A nanobody against a Pseudomonas ABM domain-containing protein

The target was an ABM domain-containing protein from Pseudomonas, and the sequence used may represent just one of its domains. The binding site combined a largely hydrophobic helical surface with a short loop and the neighbouring beta strand.

Target sequence: MAITSINTLEISFSERPDHHIETVLLNHIEQLKQSPGCLSYSLSQRMTGPTCWIVTGYWANENQMFDHFCQGAMTTFIDRLIEAEANLSFARFSANVEGPV

Starting nanobody (VHH) sequence: QVQLVESGGGSVQAGGSLRLSCAASGSVFSILSMGWFRQAPGKEREGVAALFVAFGRTYYANSVKGRFTVSLDNAKNTVYLQMNSLKPEDTALYYCAADEELRYNGSLSYSYAYWGQGTQVTVSA

The two are predicted to dock like this:
Amino acid sequence: MAITSINTLEISFSERPDHHIETVLLNHIEQLKQSPGCLSYSLSQRMTGPTCWIVTGYWANENQMFDHFCQGAMTTFIDRLIEAEANLSFARFSANVEGPV
Amino acid sequence: QVQLVESGGGSVQAGGSLRLSCAASGSVFSILSMGWFRQAPGKEREGVAALFVAFGRTYYANSVKGRFTVSLDNAKNTVYLQMNSLKPEDTALYYCAADEELRYNGSLSYSYAYWGQGTQVTVSA
């Protein structure tokens, strides 16, 4: 199945986070992967500079991507990040552009 | 491209209630976040509440938790701020703000792209 839609959540902290933070992020990602229509969900970390994580979801159906933003797995995740005083940046992308020009 | 108009401000005695409205027009389907802010005379503007439209979640400043409630009427493209148990310290010019991005820096005072002109709330002792 082809990827047509992508969501990203950039996560950073002003102060050093709990050393278990990566495990917490991965546990939430496992729940997000169960969302209907999810092709994949990944965690990436900045290679150099201040620590920053990016959580990325991949979808073949834009409506399924949109629907999962309000479901319990996502809202619980966001609530936990707010409680942890994370800095967040959220975005949605269309991966589906007409062919090479 | 987004216009915001606040209303519902006024004068009330301490302990009273007011409901502010923020009507949005223009490219409203592109909004991912909204917020309520206030500024008292001689003070810096502060965040009161944030609405993460993308996730349907609302977060409040500690000073207003339990007293203020945000709600959204999608049919009217209007966000409300219900303010209960008002105190003289709540006296301020209240602003509605919106953004086509959702960014949060651990504070309710994050910069937004679109702002209303504000509505005055005055709470007398």
């Amino acid at each position: 199945m082809a990827i047509t839609s992508i969501n990203t959540l950039e996560i950073s902290f002003s102060e050093r986070p709990d050393h278990h933070i990566e495990t917490v992020l991965l546990n939430h990602i496992e729940q997000l992967k169960q969302s209907p229509g999810c092709l994949s969900y990944s965690l990436s970390q900045r290679m150099t500079g201040p620590t920053c994580w990016i959580v990325t979801g991949y979808w073949a159906n834009e409506n399924q991507m949109f629907d999962h933003f309000c479901q319990g797995a996502m809202t619980t995740f966001i609530d936990r990040l707010i409680e942890a005083e994370a800095n967040l940046s959220f975005a949605r992308f269309s991966a589906n552009v007409e062919g090479p020009v | 491209q987004v216009q915001l108009v606040e209303s519902g401000g006024g004068s009330v005695q301490a302990g009273g209630s007011l409901r502010l409205s923020c009507a949005a027009s223009g490219s409203v389907f592109s909004i991912l976040s909204m917020g309520w802010f206030r500024q008292a005379p001689g003070k810096e503007r502060e965040g009161v509440a944030a609405l993460f439209v993308a996730f349907g979640r609302t977060y409040y400043a500690n000073s207003v938790k339990g007293r203020f409630t945000v709600s959204l009427d999608n049919a009217k493209n209007t966000v409300y701020l219900q303010m209960n148990s008002l105190k003289p310290e709540d006296t301020a010019l209240y602003y509605c703000a919106a953004d086509e991005e959702l960014r949060y820096n651990g504070s309710l005072s994050y910069s937004y792209a679109y702002w209303g002109q504000g509505t005055q709330v005055t709470v007398s002792a």

Every structure and binding outcome described here was computed, and none was measured. Residues are numbered sequentially along each chain, without an antibody numbering scheme. Each variant was built on, and compared with, the best design so far, called the reference.

In the starting model, the binder's CDR2 faced the helical surface. Its F55 lay among target F69, M74, I78 and F90, while its R57 and Y59 made polar contacts with target D79. In CDR3, binder L102 and Y104 formed backbone hydrogen bonds with F90 and L88 of the target strand.

For binding to the target, F29S with A54P was predicted to be beneficial. Binder position 29, in CDR1, had no persistent target contact before or after. In CDR2, A54 had touched target F90, and proline reached F69 as well. Its ring offers more nonpolar surface and restrains the backbone, which may explain the gain despite lost contacts from binder F52 to target I78 and binder R103 to target S89. Neither substitution was tested alone, and both were carried forward.

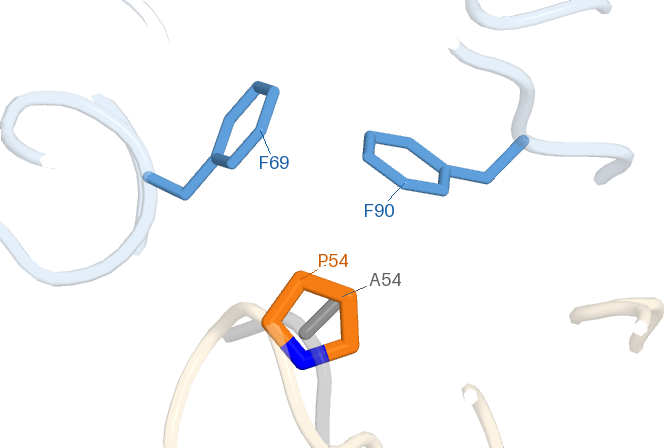
Binder A54P beside target F69 and F90, with the old side chain in gray, the new one in orange and target residues in blue. Only one of the repeated predictions is pictured each time, with dashes for its possible hydrogen bonds; the discussion ignores those that don't recur across predictions.

Once Y104D and N105S were made in CDR3, the predicted interaction was severely undermined, and the binder could not be placed reliably. Binder Y104 had rested against target I82, whereas N105 only grazed target N87. Putting a small, charged aspartate beside a hydrophobic side chain was the likelier problem. The reference stood.

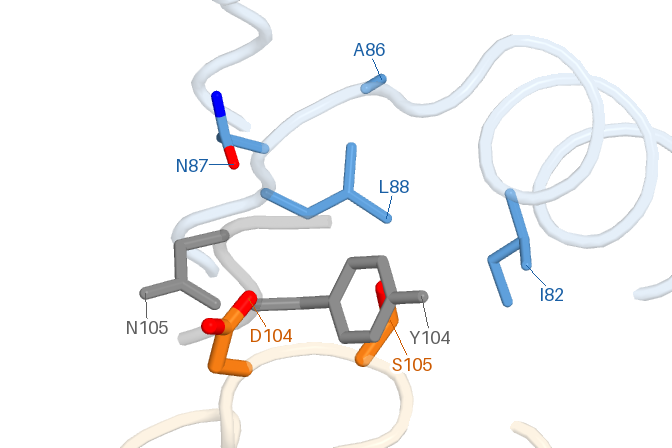
Binder Y104D and N105S with target I82, A86, N87 and L88.

In the F52L and Y104F variant, modelled recognition of the target was better. Binder F104 kept the contact with target I82 and the backbone bond to L88, suggesting that the tyrosine hydroxyl was dispensable. In CDR2, L52 gave up phenylalanine's contact with I82 and only brushed target I78, while binder N105 gained a hydrogen bond to target N87. The credit could not be divided, and both substitutions entered the reference.

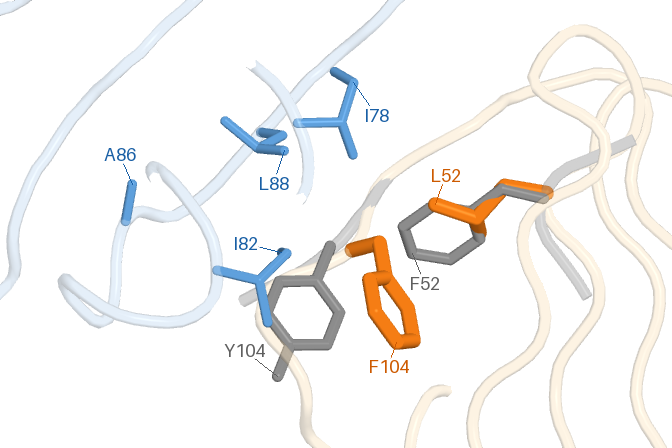
Binder Y104F and F52L with target I78, I82, A86 and L88.

With F55H and L102Y on the binder, predicted affinity fell far below the reference, and no trustworthy complex emerged. Histidine is smaller and more polar than the phenylalanine that had nestled among target F69, M74, I78 and F90. Tyrosine added bulk where binder L102 had met F90. Either could have disrupted the fit, and neither was kept.

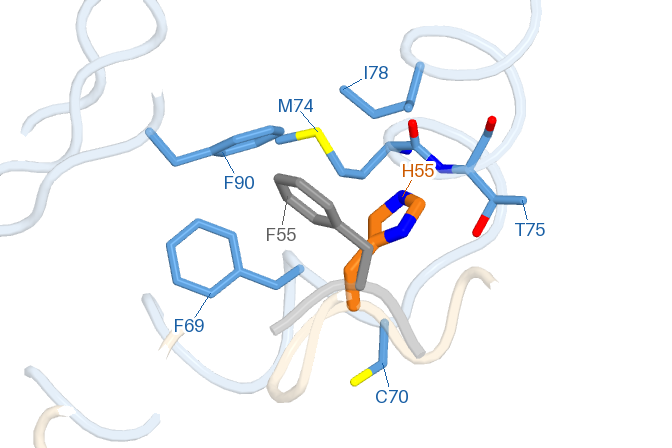
Binder F55H with target F69, C70, M74, T75, I78 and F90.

For binding, P54G with N105T was computed to be very harmful, again leaving the binder's position uncertain. Glycine removed the ring that had touched target F69 and F90 and probably loosened CDR2. Threonine replaced the amide of binder N105, which had been hydrogen-bonded to target N87. The pair was discarded.

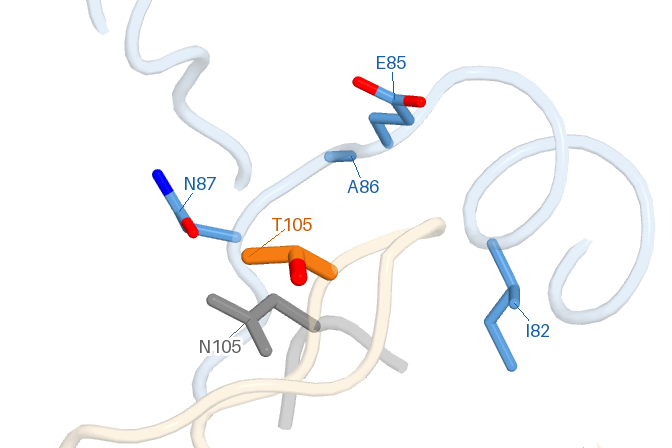
Binder N105T with target I82, E85, A86 and N87.

Once R57P and F104S were introduced, the modelled interaction was greatly weakened, with no dependable binding geometry. Binder R57 had lain against target T75 and formed a salt bridge with D79, which proline cannot do. Serine, meanwhile, offered little to replace the aromatic ring against target I82. Two separate parts of the interface were altered at once, so neither could take the blame alone. The reference was unchanged.

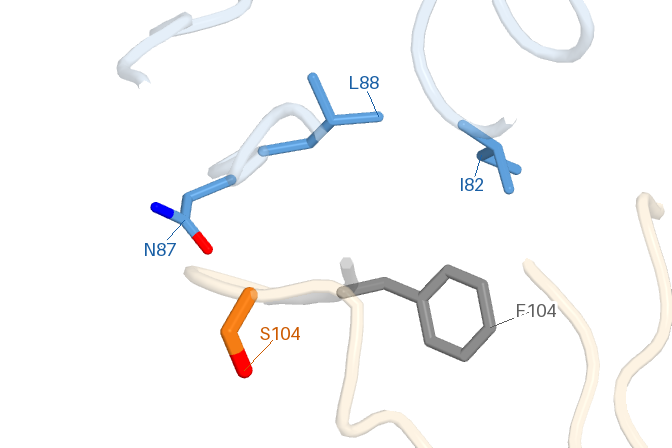
Binder F104S with target I82, N87 and L88.

In the P54W and Y59M variant, predicted recognition was much poorer. Binder W54 reached target F66 and R92 in addition to F69 and F90, but a wider footprint need not mean a better fit, and proline's backbone restraint was gone. Binder M59 still touched target I82 but lost the hydrogen bond to D79, plausibly leaving that carboxylate less well satisfied. Neither substitution was retained.

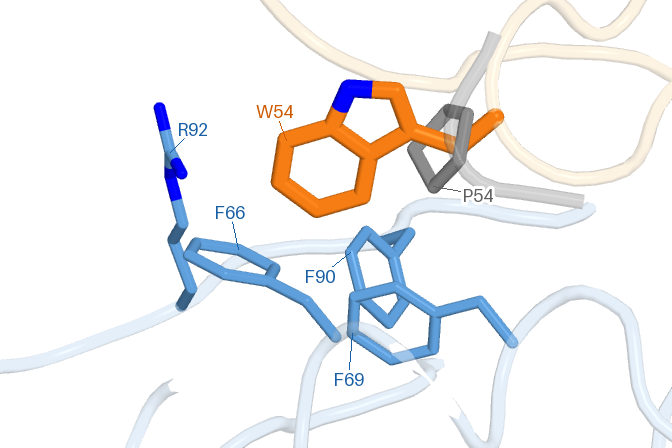
Binder P54W with target F66, F69, F90 and R92.

With L32I and Y59S on the binder, expected affinity decreased relative to the reference. In CDR1, I32 sat more firmly against target F90 than leucine had. Binder S59, however, made only a glancing contact with target I82 and none with D79, presumably because its hydroxyl lacked tyrosine's reach. The bond from binder N105 to target N87 also disappeared. New contacts from binder R57 to target I78 and binder F104 to target L88 evidently did not compensate, and the variant was dropped.

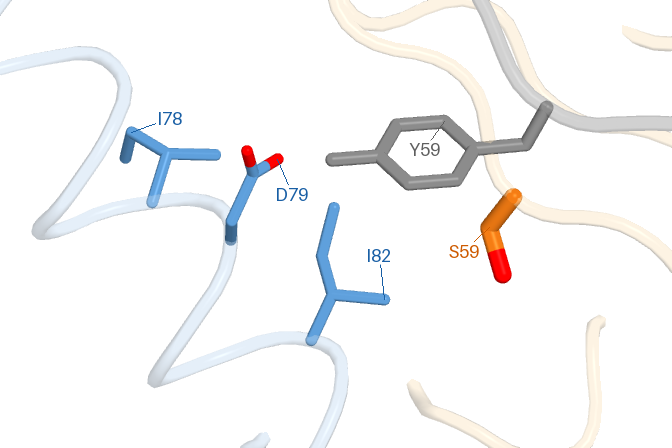
Binder Y59S with target I78, D79 and I82.

For binding to the target, the CDR3 combination R103Q, F104Y and G106P was predicted to be favorable. Binder Q103 settled against target S89, which arginine had only skimmed. The restored Y104 touched target I82 and L88 and kept its backbone bond. Where glycine had grazed I82, P106 lay against the target loop at E85 and A86, perhaps also stiffening CDR3. Binder Y59 gained contact with target I78, although N105 lost its hold on target N87. All three substitutions were carried forward, their individual contributions unresolved.

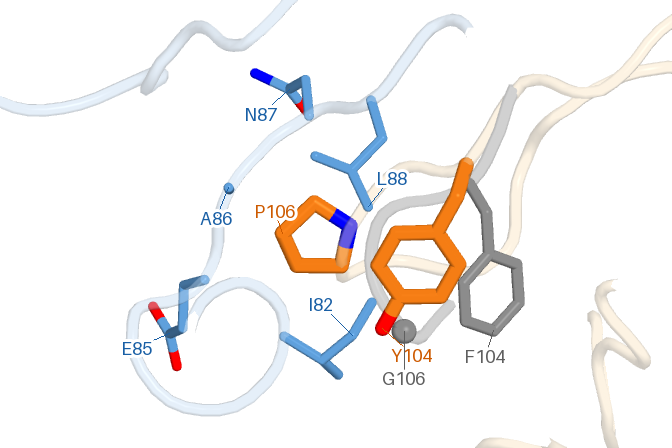
Binder F104Y and G106P with target I82, E85, A86, N87 and L88.

Once L32F and N105T were made, the computed interaction was weakened. Binder F32 touched target F90 and R92 just as leucine had, and T105, like asparagine, stayed at the fringe near target N87. These contacts did not explain the decline, and the reference stayed. Because N105T was compatible with a modelled complex here, P54G became the stronger suspect in their earlier pairing, though the backgrounds differed.

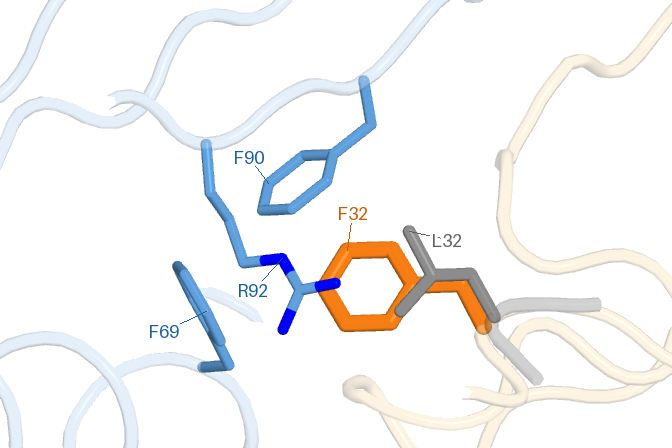
Binder L32F with target F69, F90 and R92.

In the F55Y and Y104W variant, predicted recognition was far poorer. Binder W104 preserved tyrosine's contacts. Binder Y55 hydrogen-bonded to the backbone of target F69 and shifted toward C70 and T75, leaving M74 and F90, while binder P54 lost both F69 and F90. Binder E100, E101 and Q103 gained polar contacts with target R92 or S89. The added hydroxyl may have drawn CDR2 out of its hydrophobic seat, at a cost those bonds could not repay. The variant was set aside.

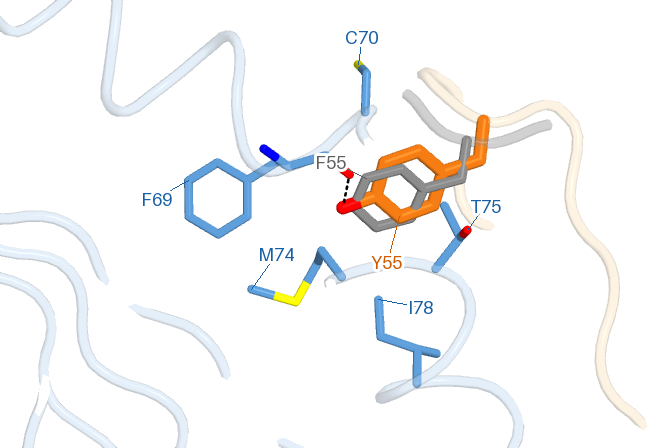
Binder F55Y with target F69, C70, M74, T75 and I78, with the old binder superimposed on the new pose.

With F55Y, Y104R and P106Y on the binder, modelled affinity dropped sharply, and no credible arrangement was found. Position 55 again brought a hydroxyl to a hydrophobic site, arginine put a charge where the binder had met target I82 and L88, and a bulky tyrosine replaced the proline beside target E85 and A86. Any of these might have contributed, and none was kept.

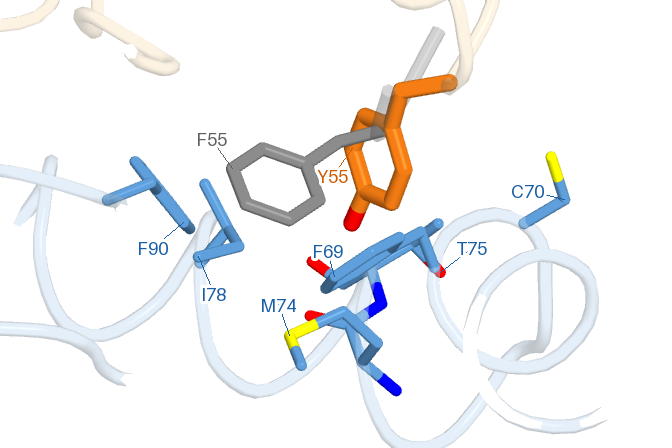
Binder F55Y with target F69, C70, M74, T75, I78 and F90.

For binding, F55M with L102F was predicted to be strongly detrimental. Binder F102 maintained both the backbone bond and the nonpolar contact with target F90. Binder M55 still reached target F69, M74 and F90 but lost I78, suggesting that a flexible chain filled the space less well than a flat ring. Binder P54 also lost target F90, and P106 lost target A86. The reference remained.

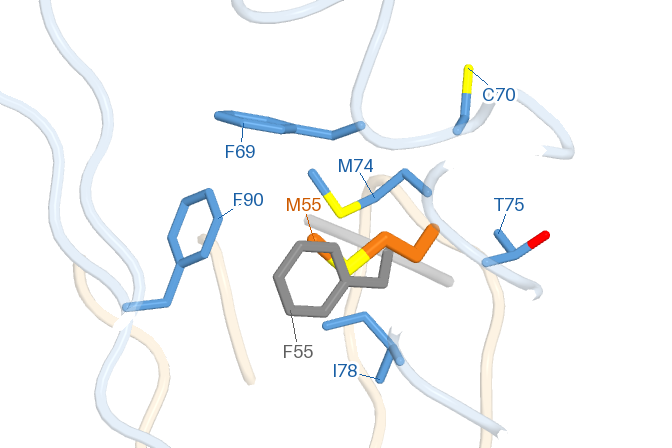
Binder F55M with target F69, C70, M74, T75, I78 and F90.

Once R57L and Y104L were introduced, the expected interaction was badly undermined. Binder L57 could form no salt bridge with target D79 and made only faint contacts along the helical surface. Binder L104 kept tyrosine's partners, I82 and L88, while P106 lost target A86. The missing charge pair was the most visible loss, but leucine's smaller surface at 104 could also have mattered. Both substitutions were rejected.

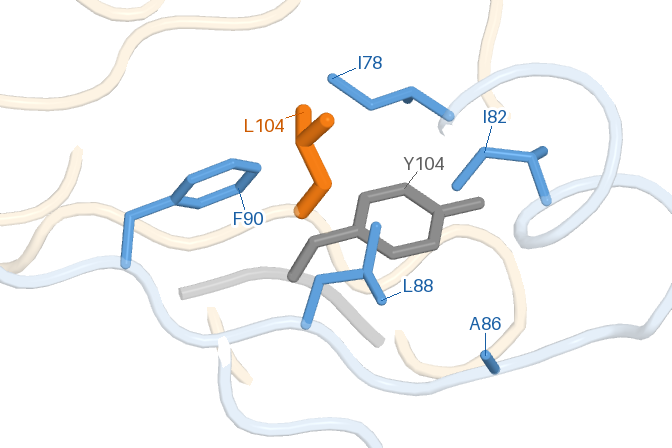
Binder Y104L with target I78, I82, A86, L88 and F90.

In the F55I and P106V variant, computed recognition was much worse. Binder I55 left the hydrophobic cluster and touched only target T75, and P54 lost target F69 and F90. Binder V106 exchanged proline's loop contacts for a hydrogen bond involving the backbone, with target N87. As in the F55Y and Y104W variant, binder E100 and E101 engaged target R92 while CDR2 shifted. Branched isoleucine probably had the wrong shape for phenylalanine's place. The pair was not adopted.

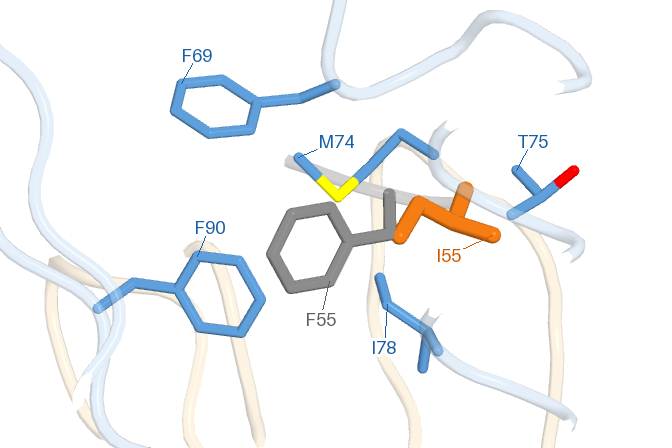
Binder F55I with target F69, M74, T75, I78 and F90.

With V28T and Y104L on the binder, predicted affinity fell well below the reference. Position 28, in CDR1, had no lasting target contact in either form, which pointed to Y104L, although an indirect effect remained possible. Leucine still touched target I82 and L88, but the backbone bonds from binder positions 104 and 102 were both lost, as were contacts from binder Y59 to target I78 and Q103 to target S89. An aromatic ring may help hold CDR3 against the strand. The reference was retained.

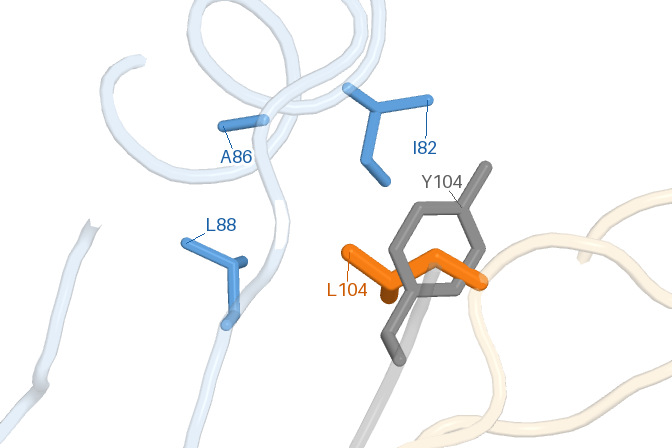
Binder Y104L with target I82, A86 and L88.

The best design overall was therefore the one produced by R103Q, F104Y and G106P. It differed from the start by F29S, F52L, A54P, R103Q and G106P, with position 104 back at tyrosine. Its interface was modelled with confidence, and its predicted binding was far better than that of the starting nanobody.

Final sequence: QVQLVESGGGSVQAGGSLRLSCAASGSVSSILSMGWFRQAPGKEREGVAALLVPFGRTYYANSVKGRFTVSLDNAKNTVYLQMNSLKPEDTALYYCAADEELQYNPSLSYSYAYWGQGTQVTVSA

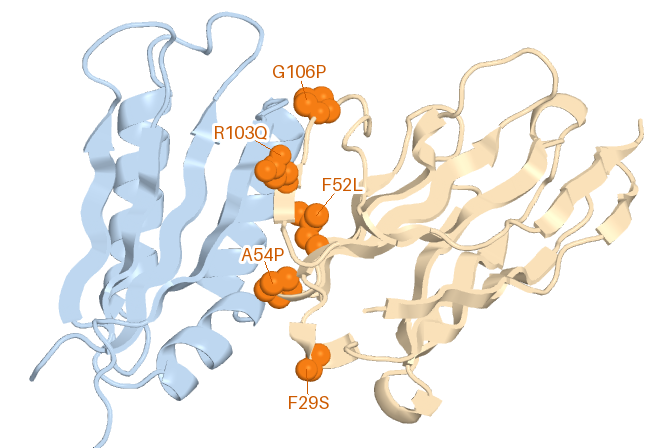
The whole final complex, with the target in pale blue, the binder in pale orange and side chains that differ from the start as orange spheres.

Since substitutions always came in groups, the preferences at single positions remain inferences. In CDR2, the predictions favored phenylalanine at binder position 55, seated among target F69, M74, I78 and F90, with a compact proline beside it at 54. They also favored arginine at 57 and tyrosine at 59, long side chains that combined nonpolar contact with a salt bridge or hydrogen bond to target D79.

Elsewhere, the predictions favored leucines at binder positions 32 and 102 against target F90, glutamine at 103 by target S89, tyrosine or phenylalanine at 104 against target I82, and proline at 106 by the target loop, with backbone bonds from 102 and 104 to the strand intact. They argued against replacing binder F55 even conservatively, putting small, charged or aliphatic residues at 104, removing the partners of target D79, or trading the hydrophobic fit for extra polar contacts at target R92.